The target is a hemerythrin-like domain-containing protein from Pseudomonadota.

Target sequence: MNIDKFKQQHVDILGNIATLRKLTQAGVAQNAPDIARLVVAMSSTIKLHLAVEDKVLYPALQNGQNVAMARMGKQFQEEMSVIAHTYEGFAQRWNTAHSLQHHEDDFRADANIVLRTLHERMQRENRDFYPRIEAL

Starting antibody Fv, numbered sequentially along each chain: VH: QVQLQESGPGLVKPSQTLSLTCSFSGFSLKTRLYEDGWIRQPSGKGLEWLAYILLGVNTRYNPSLKSRLTISKDTSKNQVSLKITSVTAADTAVYFCARFGARPREYWGQGTLVTVSS VL: DIQMTQSTSSLSASVGDRVTITCRASQRDDDYLAWYQQKPGKAVKLLIYYVKSLASGVPSRFSGSGSGTDYTLTISSLQQEDFATYFCQQEDWTGTTFGQGTKLEIK

Backbone model:
Amino acid sequence: MNIDKFKQQHVDILGNIATLRKLTQAGVAQNAPDIARLVVAMSSTIKLHLAVEDKVLYPALQNGQNVAMARMGKQFQEEMSVIAHTYEGFAQRWNTAHSLQHHEDDFRADANIVLRTLHERMQRENRDFYPRIEAL
Amino acid sequence: QVQLQESGPGLVKPSQTLSLTCSFSGFSLKTRLYEDGWIRQPSGKGLEWLAYILLGVNTRYNPSLKSRLTISKDTSKNQVSLKITSVTAADTAVYFCARFGARPREYWGQGTLVTVSS
Amino acid sequence: DIQMTQSTSSLSASVGDRVTITCRASQRDDDYLAWYQQKPGKAVKLLIYYVKSLASGVPSRFSGSGSGTDYTLTISSLQQEDFATYFCQQEDWTGTTFGQGTKLEIK
């Protein structure tokens, strides 16, 4: 199965994560409009990426003849559901410049956890999940 | 009231696997994002982060120890566990579990001493 | 990896003194820096997060400052209960590191 689109989406999301970290270090209040716009843009990209993975990639492993790969596909799908829900709450909380300007430290706490989680998950998919999907 | 309690063997022989469990009670999910982790402190020395797990799904390990560590979470028991394989005297320490991300509050256990001795 | 260095391992001070404890990062840090207090036989306690924000229930005599590579914890008027060991801590993509600690002792 060709998954080049999913890999490119990872590159795009990881690039946005890096940009968001740079804006945060340069100053949350001073960059609040740019941060809010990027958080919202990333939400759309992540939602689309996960929706297609959820409907196409995870079922491909779950419906196969290999029980261990089916179990892995189900586990990845369940874990991604938690990550997606977490990002949605993060994006709803931080989608305006006003909230960022008034709650800079809370944003730094949330962003550190959320962005690390996304980054680690995408690297794990690139390393462990996508090679198995490509072999189908 | 939120409480964290470590449970461990006290004494482990070299080359064996050290298993630790952290039990969480009184936790409310109306709080912010959190991660659970393990930290250790050898006698008279500083704190060394070992592993953390976010919401039971994403794990991260201290790179210098990664090959020997496994963190896991059992959500039905509200427990987080750590295993360290092939222990030596260098693994003798007080082991703490902690829950981070509920700023301005964090929660730490009291610590459990583990001694590696033949 | 960013290494955190607390150049002073031990300080002696009297009740009422102003005390400053320093922490240095080996590279520029994202200011995800915290300060912790530890007393013998007690749980580790968060004092300061994100360089200067007070944790819940921490007295206002504690303050934090710094950026980039150099950070300080200040106790404006030392109290009897403040004699403890103090650690700095930072987080980044690669993990979490702690300073080796500074023990604050009664003079």

Every structure here, and every gain, loss or tie, is a computational estimate rather than a measurement.

Step 1 makes light-chain D29I+W93F, and the result is inferior to the starting design by the score. At the start, W93 in CDR-L3 lies against target I17, R21, L115, R116 and H119, while D29 in CDR-L1 only grazes target Q25. The changes shrink a well-packed ring and remove a negative charge. The variant cannot be placed reliably on the target, so its contacts cannot show which change matters. The starting design remains the reference.

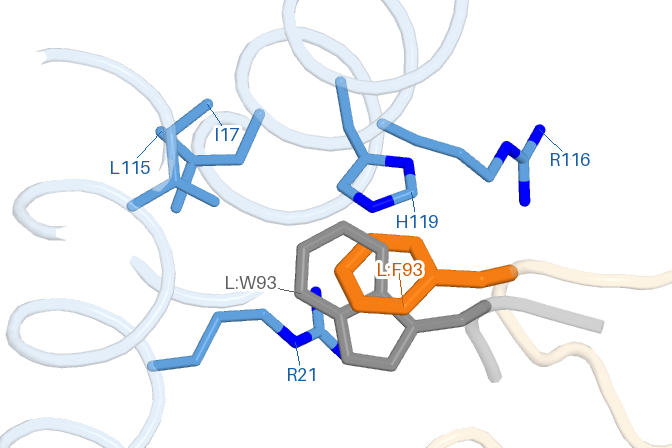
Light-chain W93F near target I17, R21, L115, R116 and H119, with the old side chain gray, the new one orange and target residues blue. Only one of the repeated predictions is pictured each time, with dashes for its possible hydrogen bonds; some don't hold up in repeat predictions, and the text doesn't count them.

Step 2, heavy-chain Y34I+R60A with light-chain Y32N, is also inferior by the score. In the reference, light-chain Y32 hydrogen-bonds to the backbone of target R108 and rests on target N112. Heavy-chain R60 leans on target E120, and heavy-chain Y34 brushes target I113. Shortening three large side chains may remove too much contact surface, but there is no dependable model of the new complex to check this. All three changes are dropped.

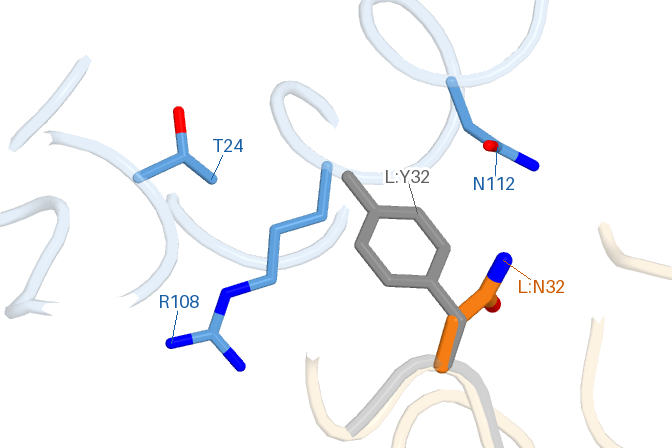
Light-chain Y32N, with the variant laid onto the reference pose, near target T24, R108 and N112.

Step 3 tries heavy-chain R60E and comes out about level with the reference. This CDR-H2 position gives up packing against target E120 and, with its charge reversed, forms a salt bridge with target R116. One interaction appears to replace another of similar worth. The reference keeps R60.

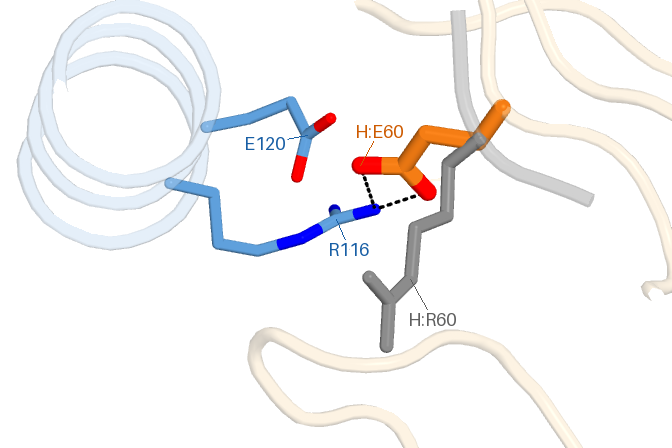
Heavy-chain R60E with target R116 and E120.

In step 4, heavy-chain N58A proves superior by the score. The asparagine in CDR-H2 touches target T117 and hydrogen-bonds to its backbone. Alanine keeps the packing without the bond, and heavy-chain L54 also loses contact with T117. These losses do not explain the gain, though a polar amide may cost more to strip of water here than its hydrogen bond repays. The A58 design becomes the reference.

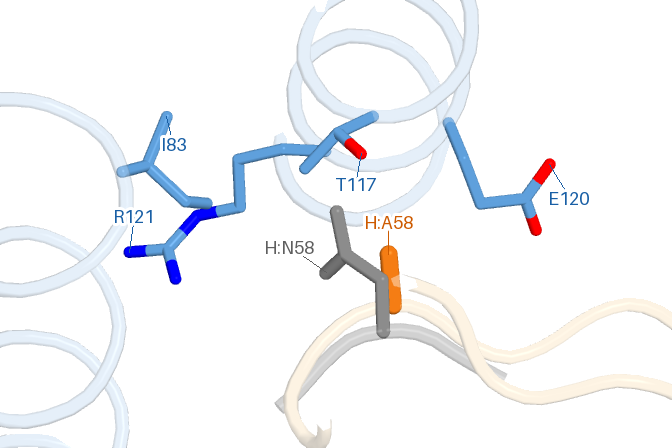
Heavy-chain N58A among target I83, T117, E120 and R121.

Step 5 changes the same position with heavy-chain A58V, and by the score it is superior. Where alanine meets target T117, valine reaches target V82 and I83. Its branched, nonpolar side chain plausibly suits these two aliphatic residues. Neighboring contacts shift too: heavy-chain L54 trades target R116 for T117, and heavy-chain L55 leaves target T86 and I113. V58 is carried forward.

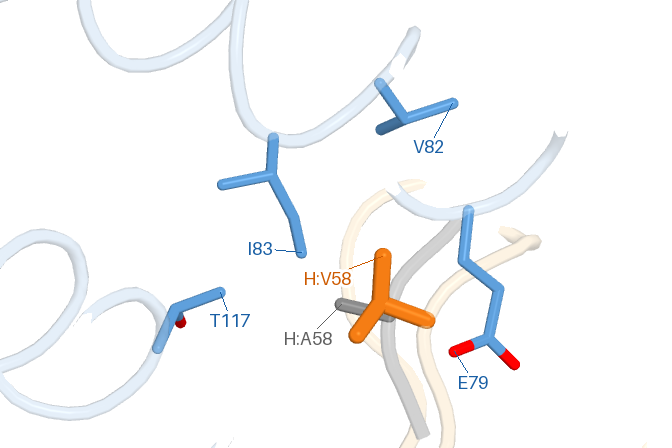
Heavy-chain A58V, with the old binder laid onto the new pose, near target E79, V82, I83 and T117.

Step 6, light-chain Y32E, leaves the score essentially unchanged. The tyrosine in CDR-L1 lies against target R108 and N112 and hydrogen-bonds to the R108 backbone, whereas glutamate only skims N112. Elsewhere, heavy-chain L54 regains target R116, heavy-chain L55 regains target T86 and I113, and heavy-chain V58 loses target V82. Either the tyrosine contributes little or the recovered packing offsets its loss. The change is not kept.

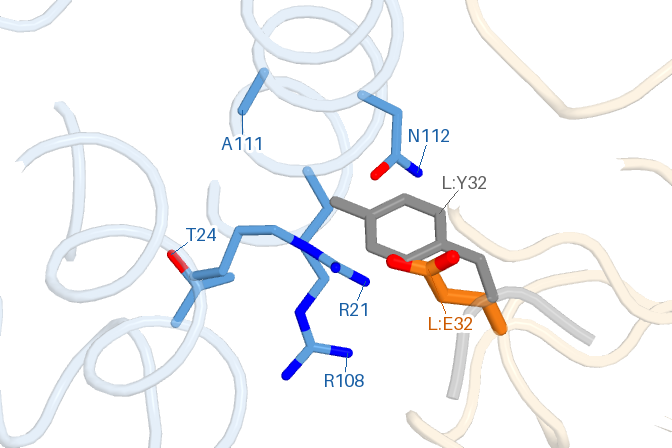
Light-chain Y32E with target R21, T24, R108, A111 and N112.

Step 7 introduces light-chain D30G and gives a design superior by the score. The aspartate's salt bridge with target R21 disappears, and glycine makes only a glancing contact with target Q25. Heavy-chain L54 and L55 recover the same packing as in step 6, while heavy-chain V58 loses target V82 and heavy-chain R60 loses target R116. The local contacts do not account for the improvement; glycine may let CDR-L1 take a more comfortable shape. G30 enters the reference.

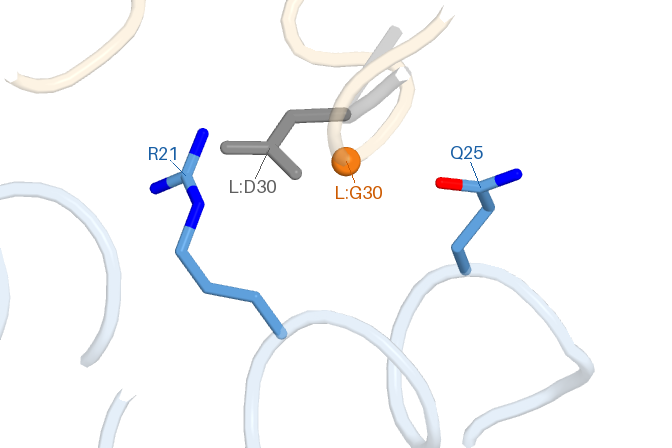
Light-chain D30G beside target R21 and Q25.

Step 8 combines heavy-chain G101L+A102G with light-chain W93F, and the combination is superior by the score. In CDR-H3, position 101 loses a faint contact with target I113, while position 102 gains faint ones with target A109 and I113. Light-chain W93 sits against target I17, A18, R21 and H119 and hydrogen-bonds to H119. Phenylalanine gives up A18 and that bond but adds target L115 and R116. The smaller ring therefore seems adequate for this patch, despite its part in step 1, though no single change can be credited. All three are retained.

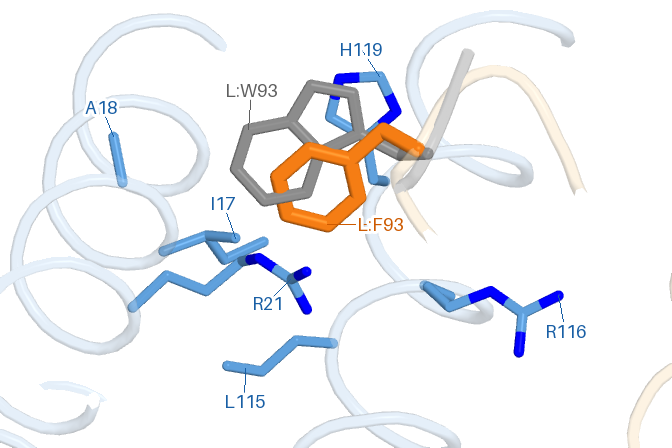
Light-chain W93F among target I17, A18, R21, L115, R116 and H119.

Step 9, heavy-chain E35M+L54Y with light-chain D29I, roughly ties with the reference. At heavy-chain position 35 in CDR-H1, a salt bridge with target R116 gives way to simple packing. Heavy-chain Y54 keeps the leucine's contacts with target R116 and T117 and adds a hydrogen bond to R116. Light-chain D29, which by now holds target R21 through a salt bridge and a backbone hydrogen bond, becomes an isoleucine with no lasting contact. Among other shifts, light-chain D31 gains a salt bridge with target R108 as light-chain Y32 loses its hydrogen bond there. Gains and losses may cancel, and the reference stands.

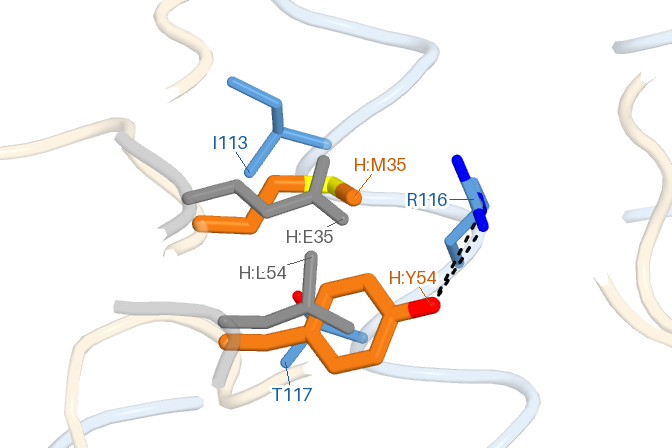
Heavy-chain E35M+L54Y with target I113, R116 and T117.

With heavy-chain L54G in step 10, the design is far inferior by the score. The leucine in CDR-H2 covers target R116 and T117, and glycine holds no stable contact. The rest of the loop is affected as well: V57 leaves target V82, V58 leaves target E120, and R60 loses its salt bridge with E120 and ends up close to the like-charged target R116. Since tyrosine is tolerated in step 9, bulk at position 54 probably both fills the interface and helps seat the loop. L54 stays.

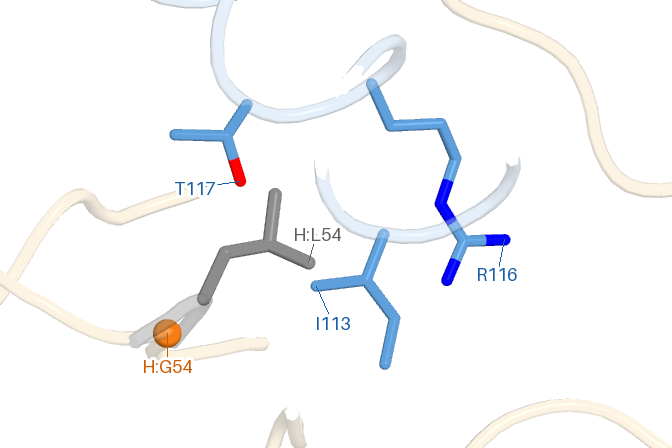
Heavy-chain L54G near target I113, R116 and T117.

Step 11 pairs heavy-chain L33I with light-chain Y32E, and by the score the pair is superior. In CDR-H1, leucine touches target D110 and I113; isoleucine keeps both and extends to target T86, F90 and V114, a largely nonpolar patch. Light-chain E32 replaces the tyrosine's packing and hydrogen bond with a salt bridge to target R108, and light-chain D31 forms another. Light-chain Y50 loses its hydrogen bond to the backbone of target A109. The tie for Y32E alone in step 6 hints that isoleucine matters, but the glutamate forms no salt bridge in that background, so the credit cannot be divided. Both changes join the reference.

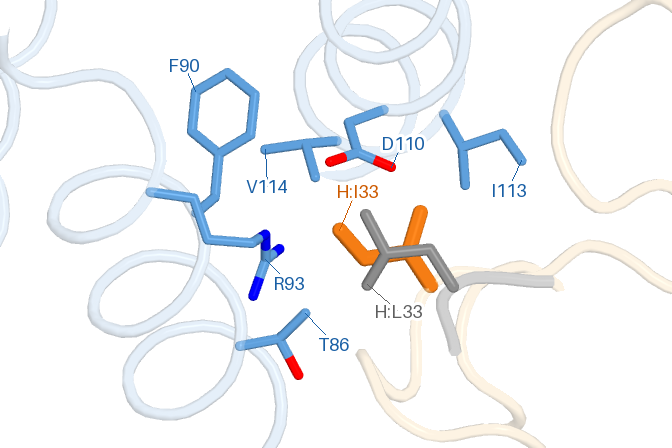
Heavy-chain L33I among target T86, F90, R93, D110, I113 and V114.

Step 12, heavy-chain I33L+F100W, turns out inferior by the score. Leucine loses target F90 and V114. In CDR-H3, F100 scarcely reaches target I113, whereas tryptophan presses against target N112, I113 and R116. Two salt bridges vanish, heavy-chain E35 with target R116 and heavy-chain R60 with target E120, and R60 again sits near R116. The larger ring may disturb this charge network, although its effect cannot be separated from the leucine's. Neither change is kept.

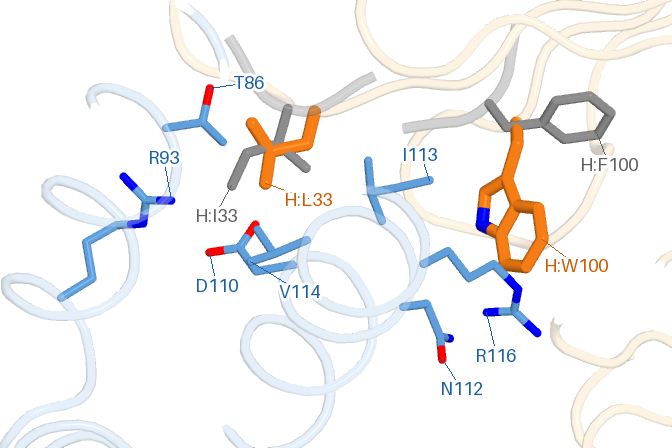
Heavy-chain I33L+F100W with target T86, D110, N112, I113, V114 and R116.

Light-chain D29T in step 13 makes no clear difference to the score. The aspartate's salt bridge with target R21 is lost, and threonine finds no steady partner. In the same loop, D31 picks up target Q25 and E32 hydrogen-bonds to target N112. As in step 9, this salt bridge looks replaceable. The reference retains D29.

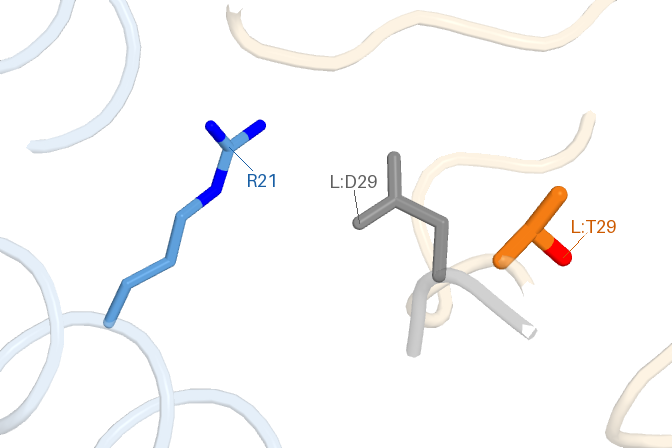
Light-chain D29T beside target R21.

Step 14 makes heavy-chain I33L+R103Y, which is far inferior by the score. Leucine keeps target T86, I113 and V114 but loses F90 and D110. Position 103 in CDR-H3 is peripheral either way: arginine grazes target A109, and tyrosine grazes target D105 and A109. Heavy-chain R105 even gains a salt bridge with target D106. Poorer packing at position 33 may contribute, but the contacts do not explain so large a drop. The variant is discarded.

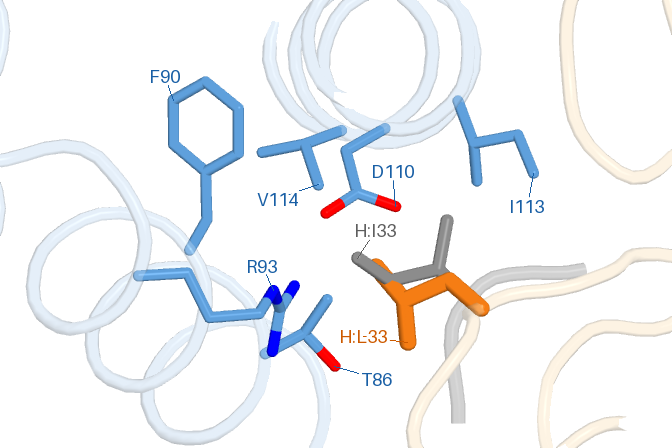
Heavy-chain I33L among target T86, F90, R93, D110, I113 and V114.

The best design overall comes from step 11. It is far superior to the start by the score, and its interface is predicted with confidence. It carries heavy-chain L33I+N58V+G101L+A102G and light-chain D30G+Y32E+W93F.

Final design: VH: QVQLQESGPGLVKPSQTLSLTCSFSGFSLKTRIYEDGWIRQPSGKGLEWLAYILLGVVTRYNPSLKSRLTISKDTSKNQVSLKITSVTAADTAVYFCARFLGRPREYWGQGTLVTVSS VL: DIQMTQSTSSLSASVGDRVTITCRASQRDGDELAWYQQKPGKAVKLLIYYVKSLASGVPSRFSGSGSGTDYTLTISSLQQEDFATYFCQQEDFTGTTFGQGTKLEIK

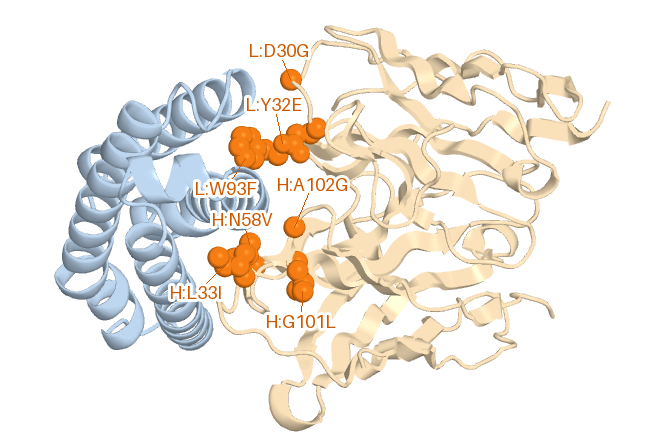
The whole final complex, with the target pale blue, the binder pale orange and side chains that differ from the start as orange spheres.

Against this target, the predictions favor nonpolar packing on the helices, flanked by acidic residues that meet the target's arginines. On the heavy chain, that means a bulky residue such as leucine at 54, over target R116 and T117, and a small nonpolar one at 58, near target I83, where valine outperforms alanine and asparagine. Single changes support both preferences. Isoleucine at heavy-chain 33, reaching target F90 and V114, also appears favored over leucine, though only combined changes test it. On the light chain, the best design keeps an aromatic ring at 93 against target I17, R21 and H119, and glycine is preferred to aspartate at 30.

In the favored charge pattern, heavy-chain E35 and light-chain E91 pair with target R116, light-chain D31 and E32 with target R108, and heavy-chain R60 with target E120. Not every salt bridge adds predicted binding strength: those from light-chain 29 or 30 to target R21 can each be given up. The predictions argue most clearly against removing the side chain at heavy-chain 54. They also disfavor heavy-chain F100W or R103Y in combination with I33L, and suggest caution with changes that draw heavy-chain R60 away from target E120 and toward the positive charge of target R116.